Engineer: The target is an NlpC/P60 family protein from Lachnospiraceae, possibly a single domain of it: MQFVGNPYVYGGTSLTNGADCSGFVMSVYKNFGVSLPHSSSADRNVGTDVGGLENAQPGDIVCYTGHVGIYIGDGQIVHASTASTGIKISEADYRTPVAVRRVLP

The starting nanobody, numbered sequentially along its chain, is: QVQLQESGGGLVQAGGSLRLSCAASGRIRVIIPMGWFRQAPGKEREFVATIFSGGGSTYYTDSVKGRFTISRDNAKNTVYLQMNSLKPDDTAVYYCAALAVARDSSGREVLGIYWGQGTQVTVSS

Analyst: Every structure and outcome here is a computed prediction, with no experiment to confirm it.

Engineer: Would R29N, G35I and V101L be a predicted gain or loss for binding?

Analyst: A large predicted loss. In the starting design, CDR1's R29 forms a salt bridge with target D74 and hydrogen-bonds to target Q76 and the G73 backbone, while G35 grazes target F32 and V101 rests on target I72. The variant has no reliable pose. Asparagine lacks arginine's charge and reach, a plausible cause, though the edits can't be separated.

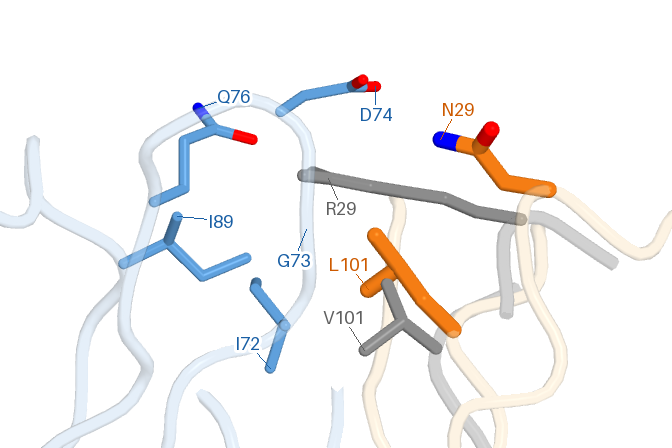
R29N and V101L near target I72, D74 and Q76, with old side chains gray, new ones orange and target residues blue. Throughout, dashed lines are the polar contacts of just the one model drawn; the text counts only contacts that most of the models share.

Engineer: Is the T50V, I113V variant expected to bind worse?

Analyst: Yes, far worse in the prediction. In CDR2, V50 still touches target F32 but lacks the hydroxyl that bonded to its backbone. In CDR3, the shorter V113 loses target N31, though it gains a backbone bond with target M1.

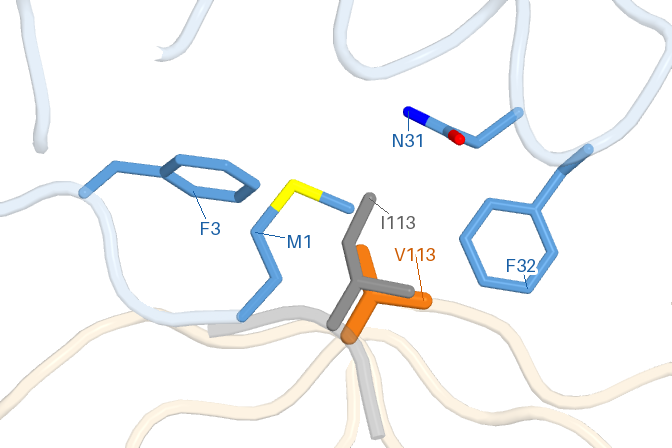
I113V beside target M1, F3, N31 and F32.

Engineer: Do R29M, E109L and L111H weaken or strengthen the modelled association?

Analyst: They weaken it sharply, leaving no dependable pose. E109 hardly meets the target, but methionine cannot keep R29's salt bridge, and histidine is a polar substitute for L111, which sits against hydrophobic target F3, F24 and V78. Either change could be costly.

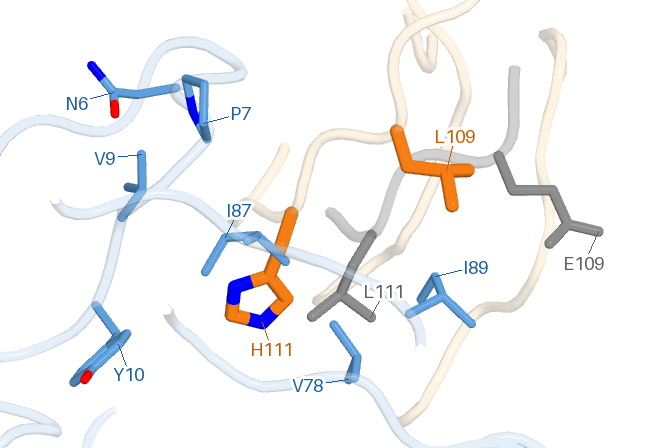
L111H and E109L with target Y10, V78, I87 and I89.

Engineer: Would I32Y, F52I and S53Y be a computed gain or loss?

Analyst: A large loss, and the pose shifts. Y32 turns light contacts into packing against target P58, G59 and L104, but position 52 leaves target Y29 and V34 for P105, which Y53 only brushes. Binder R29, S57 and Y59 also lose contacts, so the added bulk may displace the nanobody.

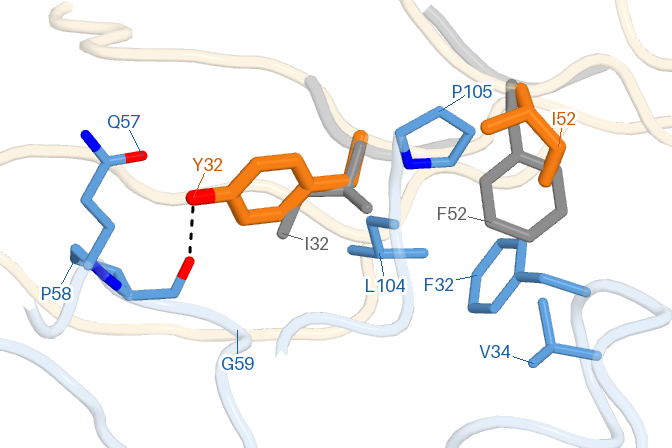
I32Y and F52I near target V34, P58, L104 and P105, with the old binder laid onto the new pose.

Engineer: Is the T58K, L111Y, G112Q variant predicted to bind worse?

Analyst: Yes, worse. Position 58 stays peripheral, Q112 settles against target M1, and Y111 keeps leucine's contacts while adding a backbone bond to target Q2. The contacts don't explain the drop, though a hydroxyl may be unwelcome in that hydrophobic patch.

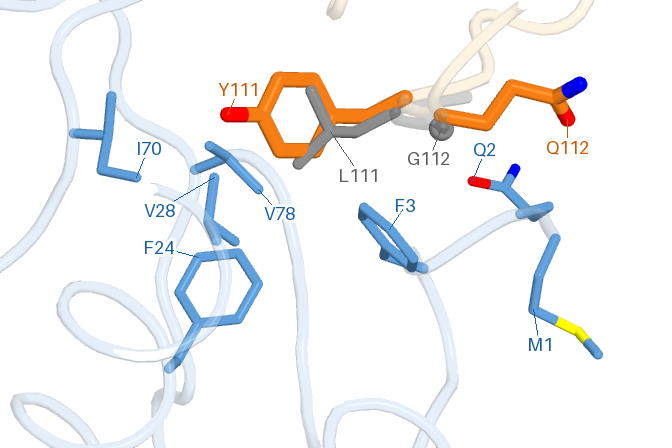
L111Y and G112Q with target M1, Q2, F3, F24 and V78.

Engineer: Do R29L, G35H and I113S weaken or strengthen the predicted association?

Analyst: They weaken it greatly, and no trustworthy pose emerges. Leucine cannot make R29's polar bonds, histidine adds bulk beside target F32, and serine offers little to target F3 and F32, where I113 sits. Any of these could contribute.

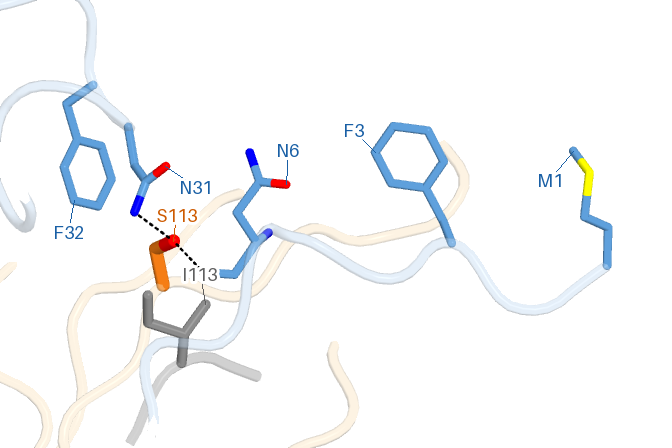
I113S near target F3, N31 and F32.

Engineer: Would R29N, Y59I and I113V be a gain or a loss in predicted binding?

Analyst: A large loss. N29 makes no lasting contact. CDR2's Y59 lies along target V34 and V103 to P105, bonding to the backbone there, whereas I59 merely skims target F32 to V34. V113 keeps its neighbors, so the other edits are the likelier causes.

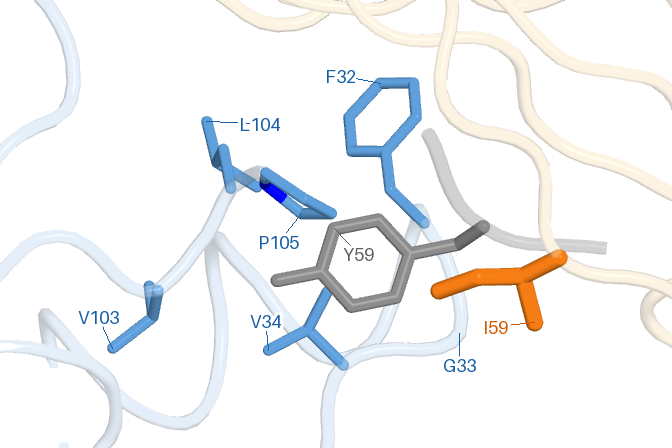
Y59I with target F32, V34, V103, L104 and P105.

Engineer: Is the S57G, L111F variant expected to bind worse?

Analyst: No, better in the prediction, and it becomes the best design so far. F111 keeps the backbone bond with target F3 and leucine's hydrophobic neighbors, and also reaches target V28, suggesting the ring fills the patch more fully. G57 gives up a bond to the target V103 backbone, but binder G55 gains one to target Q57, so both edits may help.

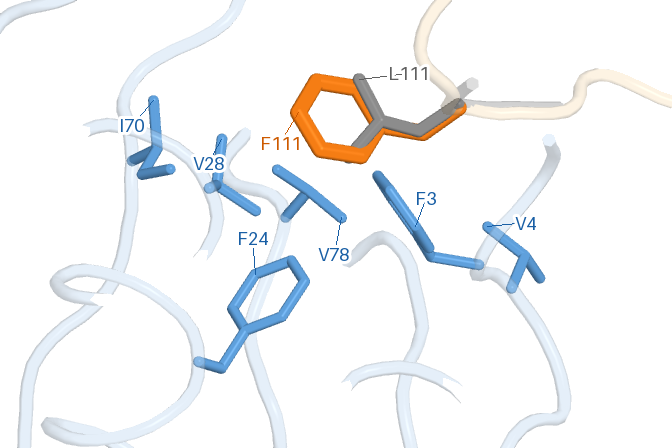
L111F among target F3, F24, V28 and V78.

Engineer: On that new base, do Y59V and I113Y weaken or strengthen the modelled association?

Analyst: They weaken it. Y113 adds packing against target L15 and V28 and hydrogen bonds along the target helix at S27, V28 and N31. But V59 touches only target G33, giving up tyrosine's hold on the target's C-terminal end. That may outweigh whatever Y113 offers.

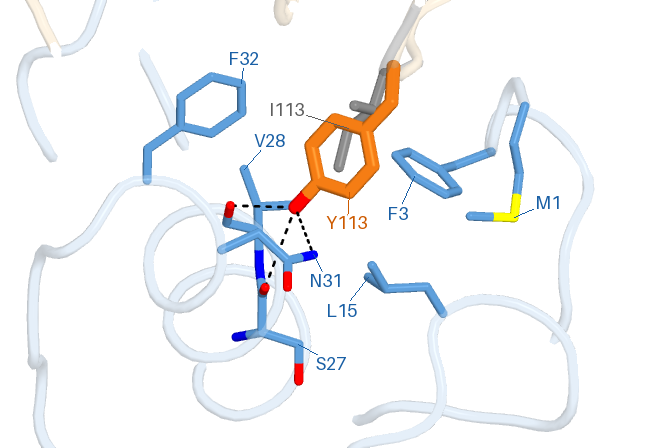
I113Y with target L15, S27, V28, N31 and F32.

Engineer: Would P33M, E109Q and V110Q be a predicted gain or loss?

Analyst: A gain, and this is now the best design so far. CDR1's M33 keeps target F32 and extends to target Y29, aromatics that suit its flexible, nonpolar chain. In CDR3, uncharged Q109 sits closer against target I89, and Q110 adds a hydrogen bond to the target V4 backbone, which valine's side chain cannot make. No edit can take sole credit.

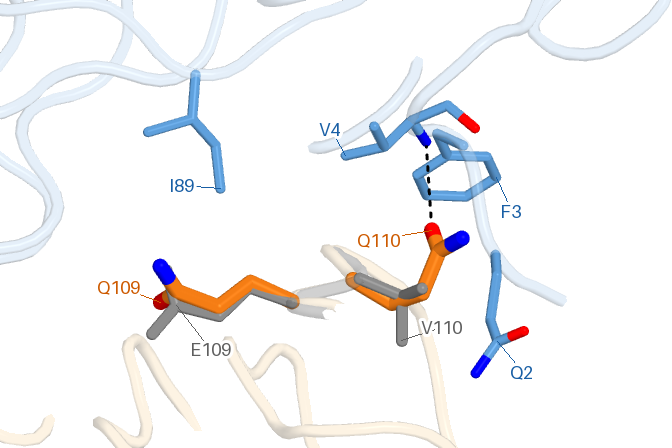
V110Q and E109Q beside target Q2, V4 and I89.

Engineer: Is that design expected to bind worse with F52M, G54A and G55S?

Analyst: No, better in the prediction, so these edits join the best design so far. M52 keeps target G59 and trades target Y29, V34 and V103 for L104. A54 leans on target Q57, while S55 bonds to the target L104 backbone and touches P105. Binder Y59 loses its own bond to that backbone, so CDR2 seems to redistribute its grip.

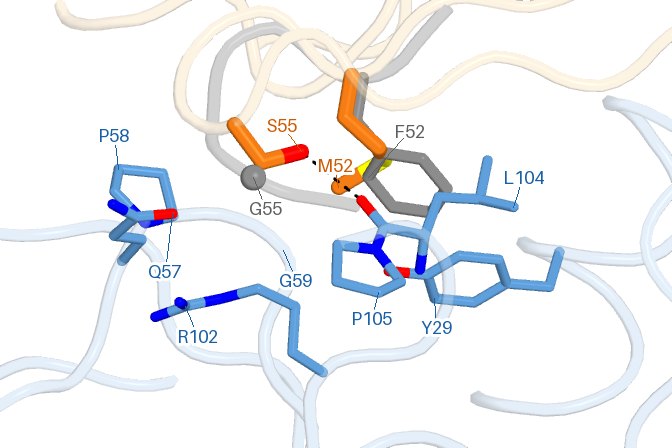
F52M and G55S with target Y29, G59, L104 and P105.

Engineer: Do G57D and F111I weaken or strengthen the computed association?

Analyst: They weaken it. I111 retains target F3 and V78 but loses F24, V28 and I72, probably underfilling the patch. D57 puts a charge against hydrophobic target L104, and binder S55 and Y59 lose their contacts with that residue.

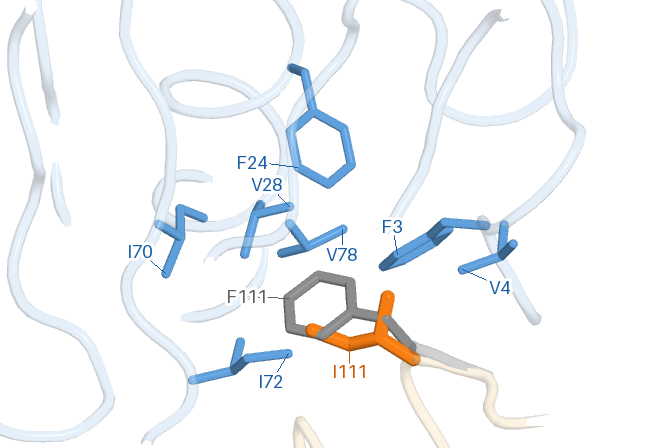
F111I among target F3, F24, V28, I72 and V78.

Engineer: Would Y59I, F111Y and I113N be a modelled gain or loss?

Analyst: A loss. I59 keeps target L104 and swaps G33 for V34. Y111 gains a backbone bond to target Q2 but loses V28, and polar N113 lets go of target N31 and F32. Thinner coverage of that target helix may be the cost.

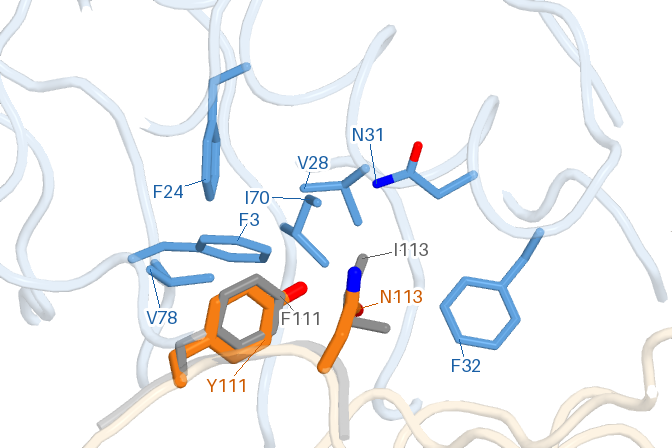
F111Y and I113N with target F3, V28, N31 and F32.

Engineer: Is the M33L, M52F, S55G variant predicted to bind worse?

Analyst: Yes, worse. L33 touches the same aromatics as methionine, and F52 exchanges target G59 for Y29. G55 loses serine's backbone bond to target L104 and its contact with P105. This suggests M52, S55 or both matter, although M33L clouds the comparison.

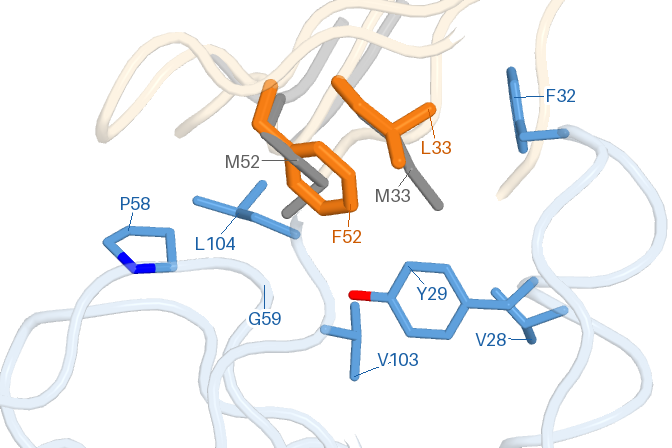
M52F and M33L near target Y29, F32, G59 and L104.

Engineer: Do A98Y, Q110Y and I113W weaken or strengthen the predicted association?

Analyst: They weaken it. Neither new tyrosine holds onto the target, so Q110's contacts with target Q2 and V4 vanish. W113 reaches target V28 but drops the backbone bond with M1, and binder Y114 loses target Q2. CDR3 appears to loosen from the target's N-terminus.

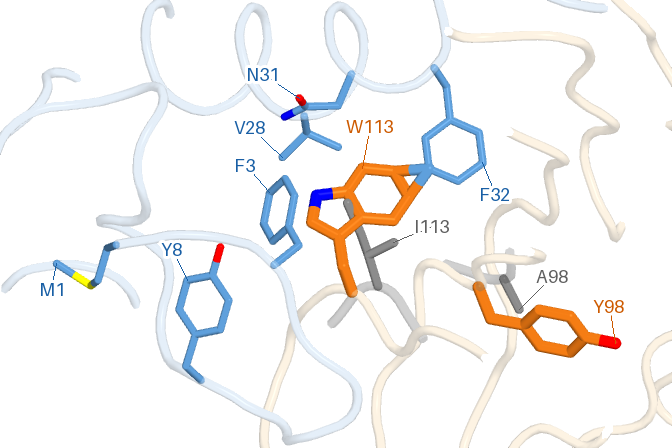
I113W and A98Y with target M1, F3, V28 and F32.

Engineer: Would M33I, M52L and Q110L be a computed gain or loss?

Analyst: A loss. I33 keeps methionine's partners, but L52 leaves target G59 and L104 for V103, and binder S55 loses its hold. L110 still touches target Q2, yet its nonpolar side chain cannot bond to the target V4 backbone.

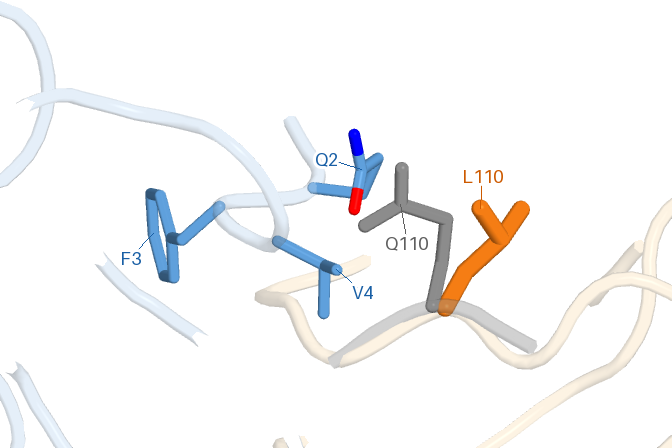
Q110L beside target Q2, F3 and V4.

Engineer: Is the G35N, V101I, I113W variant expected to bind worse?

Analyst: Yes, far worse in the prediction. N35 presses against target F32, I101 stays on target I72, and W113 loses target N31, while several binder contacts slip elsewhere. These changes hardly explain so large a drop, but position 35 may have no room for a side chain.

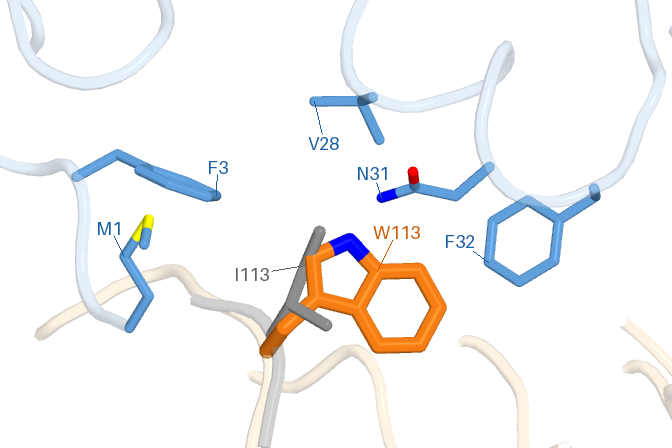
I113W near target M1, F3, N31 and F32.

Engineer: Do S55F, L99W and I113P weaken or strengthen the modelled association?

Analyst: They weaken it severely. F55 trades serine's hydrogen bond for packing against target R102 and L104. W99 spreads beyond target V28 and F32 to F3 and N31, while binder F111 loses target F3 and I72 packing, perhaps through crowding. P113, lacking a backbone NH, loses the bond with target M1 and touches only F3.

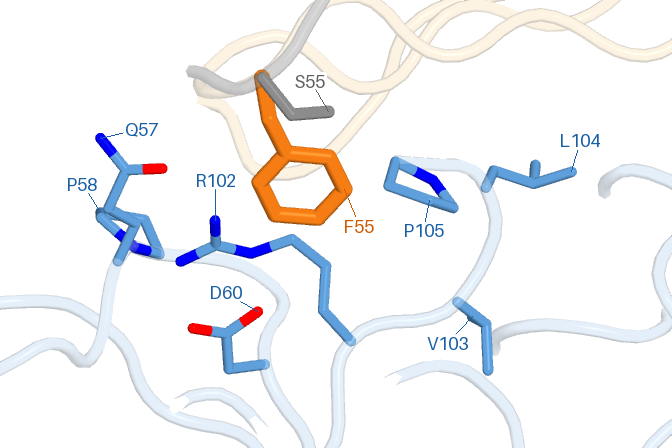
S55F with target R102, L104 and P105.

Engineer: Would G57F, A97L and F111M be a predicted gain or loss?

Analyst: Neither one, so they aren't carried forward. F57 gains packing against target R102, L104 and P105, and L97 stays on target F32. M111 keeps target F3 and V78 and adds I70, but loses F24, V28 and I72. Gains and losses may cancel.

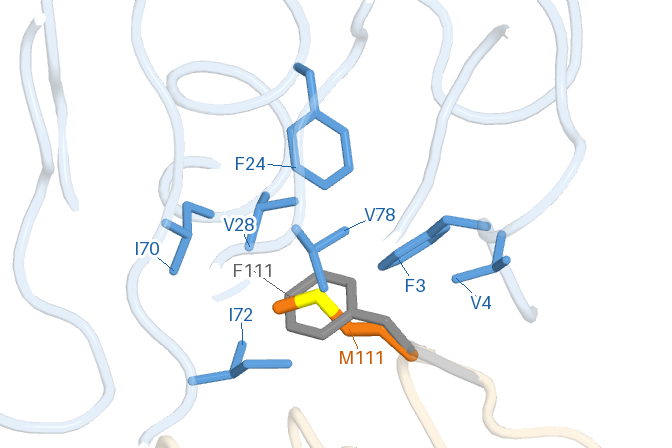
F111M among target F3, F24, V28, I70 and V78.

Engineer: Which design comes out best overall?

Analyst: The one carrying P33M, F52M, G54A, G55S, S57G, E109Q, V110Q and L111F. It is predicted to bind far better than the start, with a confidently modelled interface: QVQLQESGGGLVQAGGSLRLSCAASGRIRVIIMMGWFRQAPGKEREFVATIMSASGGTYYTDSVKGRFTISRDNAKNTVYLQMNSLKPDDTAVYYCAALAVARDSSGRQQFGIYWGQGTQVTVSS

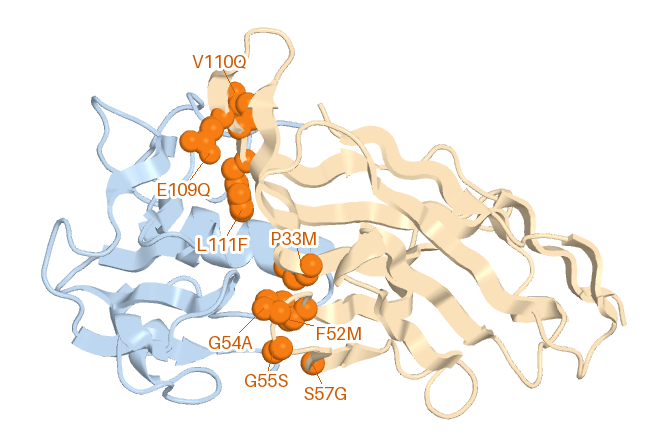
The whole final complex, with the target pale blue, the binder pale orange and side chains that differ from the start as orange spheres.

Engineer: What does this target want from a binder?

Analyst: The predictions favor a hydrophobic core with polar anchors around it, though edits always come in groups, so each preference is an inference. Target F32 is surrounded by binder M33, F37, F47, T50, A97, L99 and I113. Next to it, the patch of target F3, F24, V28, I72 and V78 suits phenylalanine at binder 111. Methionine may be tolerated there, while variants with tyrosine, histidine or isoleucine fare worse.

At the edges, the predictions favor binder R29 against target D74, Q110 bonding to the target V4 backbone, and backbone bonds from binder 111 and 113 to the target's N-terminus. In CDR2, they favor flexible M52, small A54, hydrogen-bonding S55 and aromatic Y59 around target Q57 to G59 and L104 to P105.

They argue against replacing binder R29, G35, Y59 or I113, since every variant that does so falls behind. They also discourage bulk for its own sake: a larger side chain can add contacts in a variant that is still predicted to bind worse, often as established contacts slip nearby.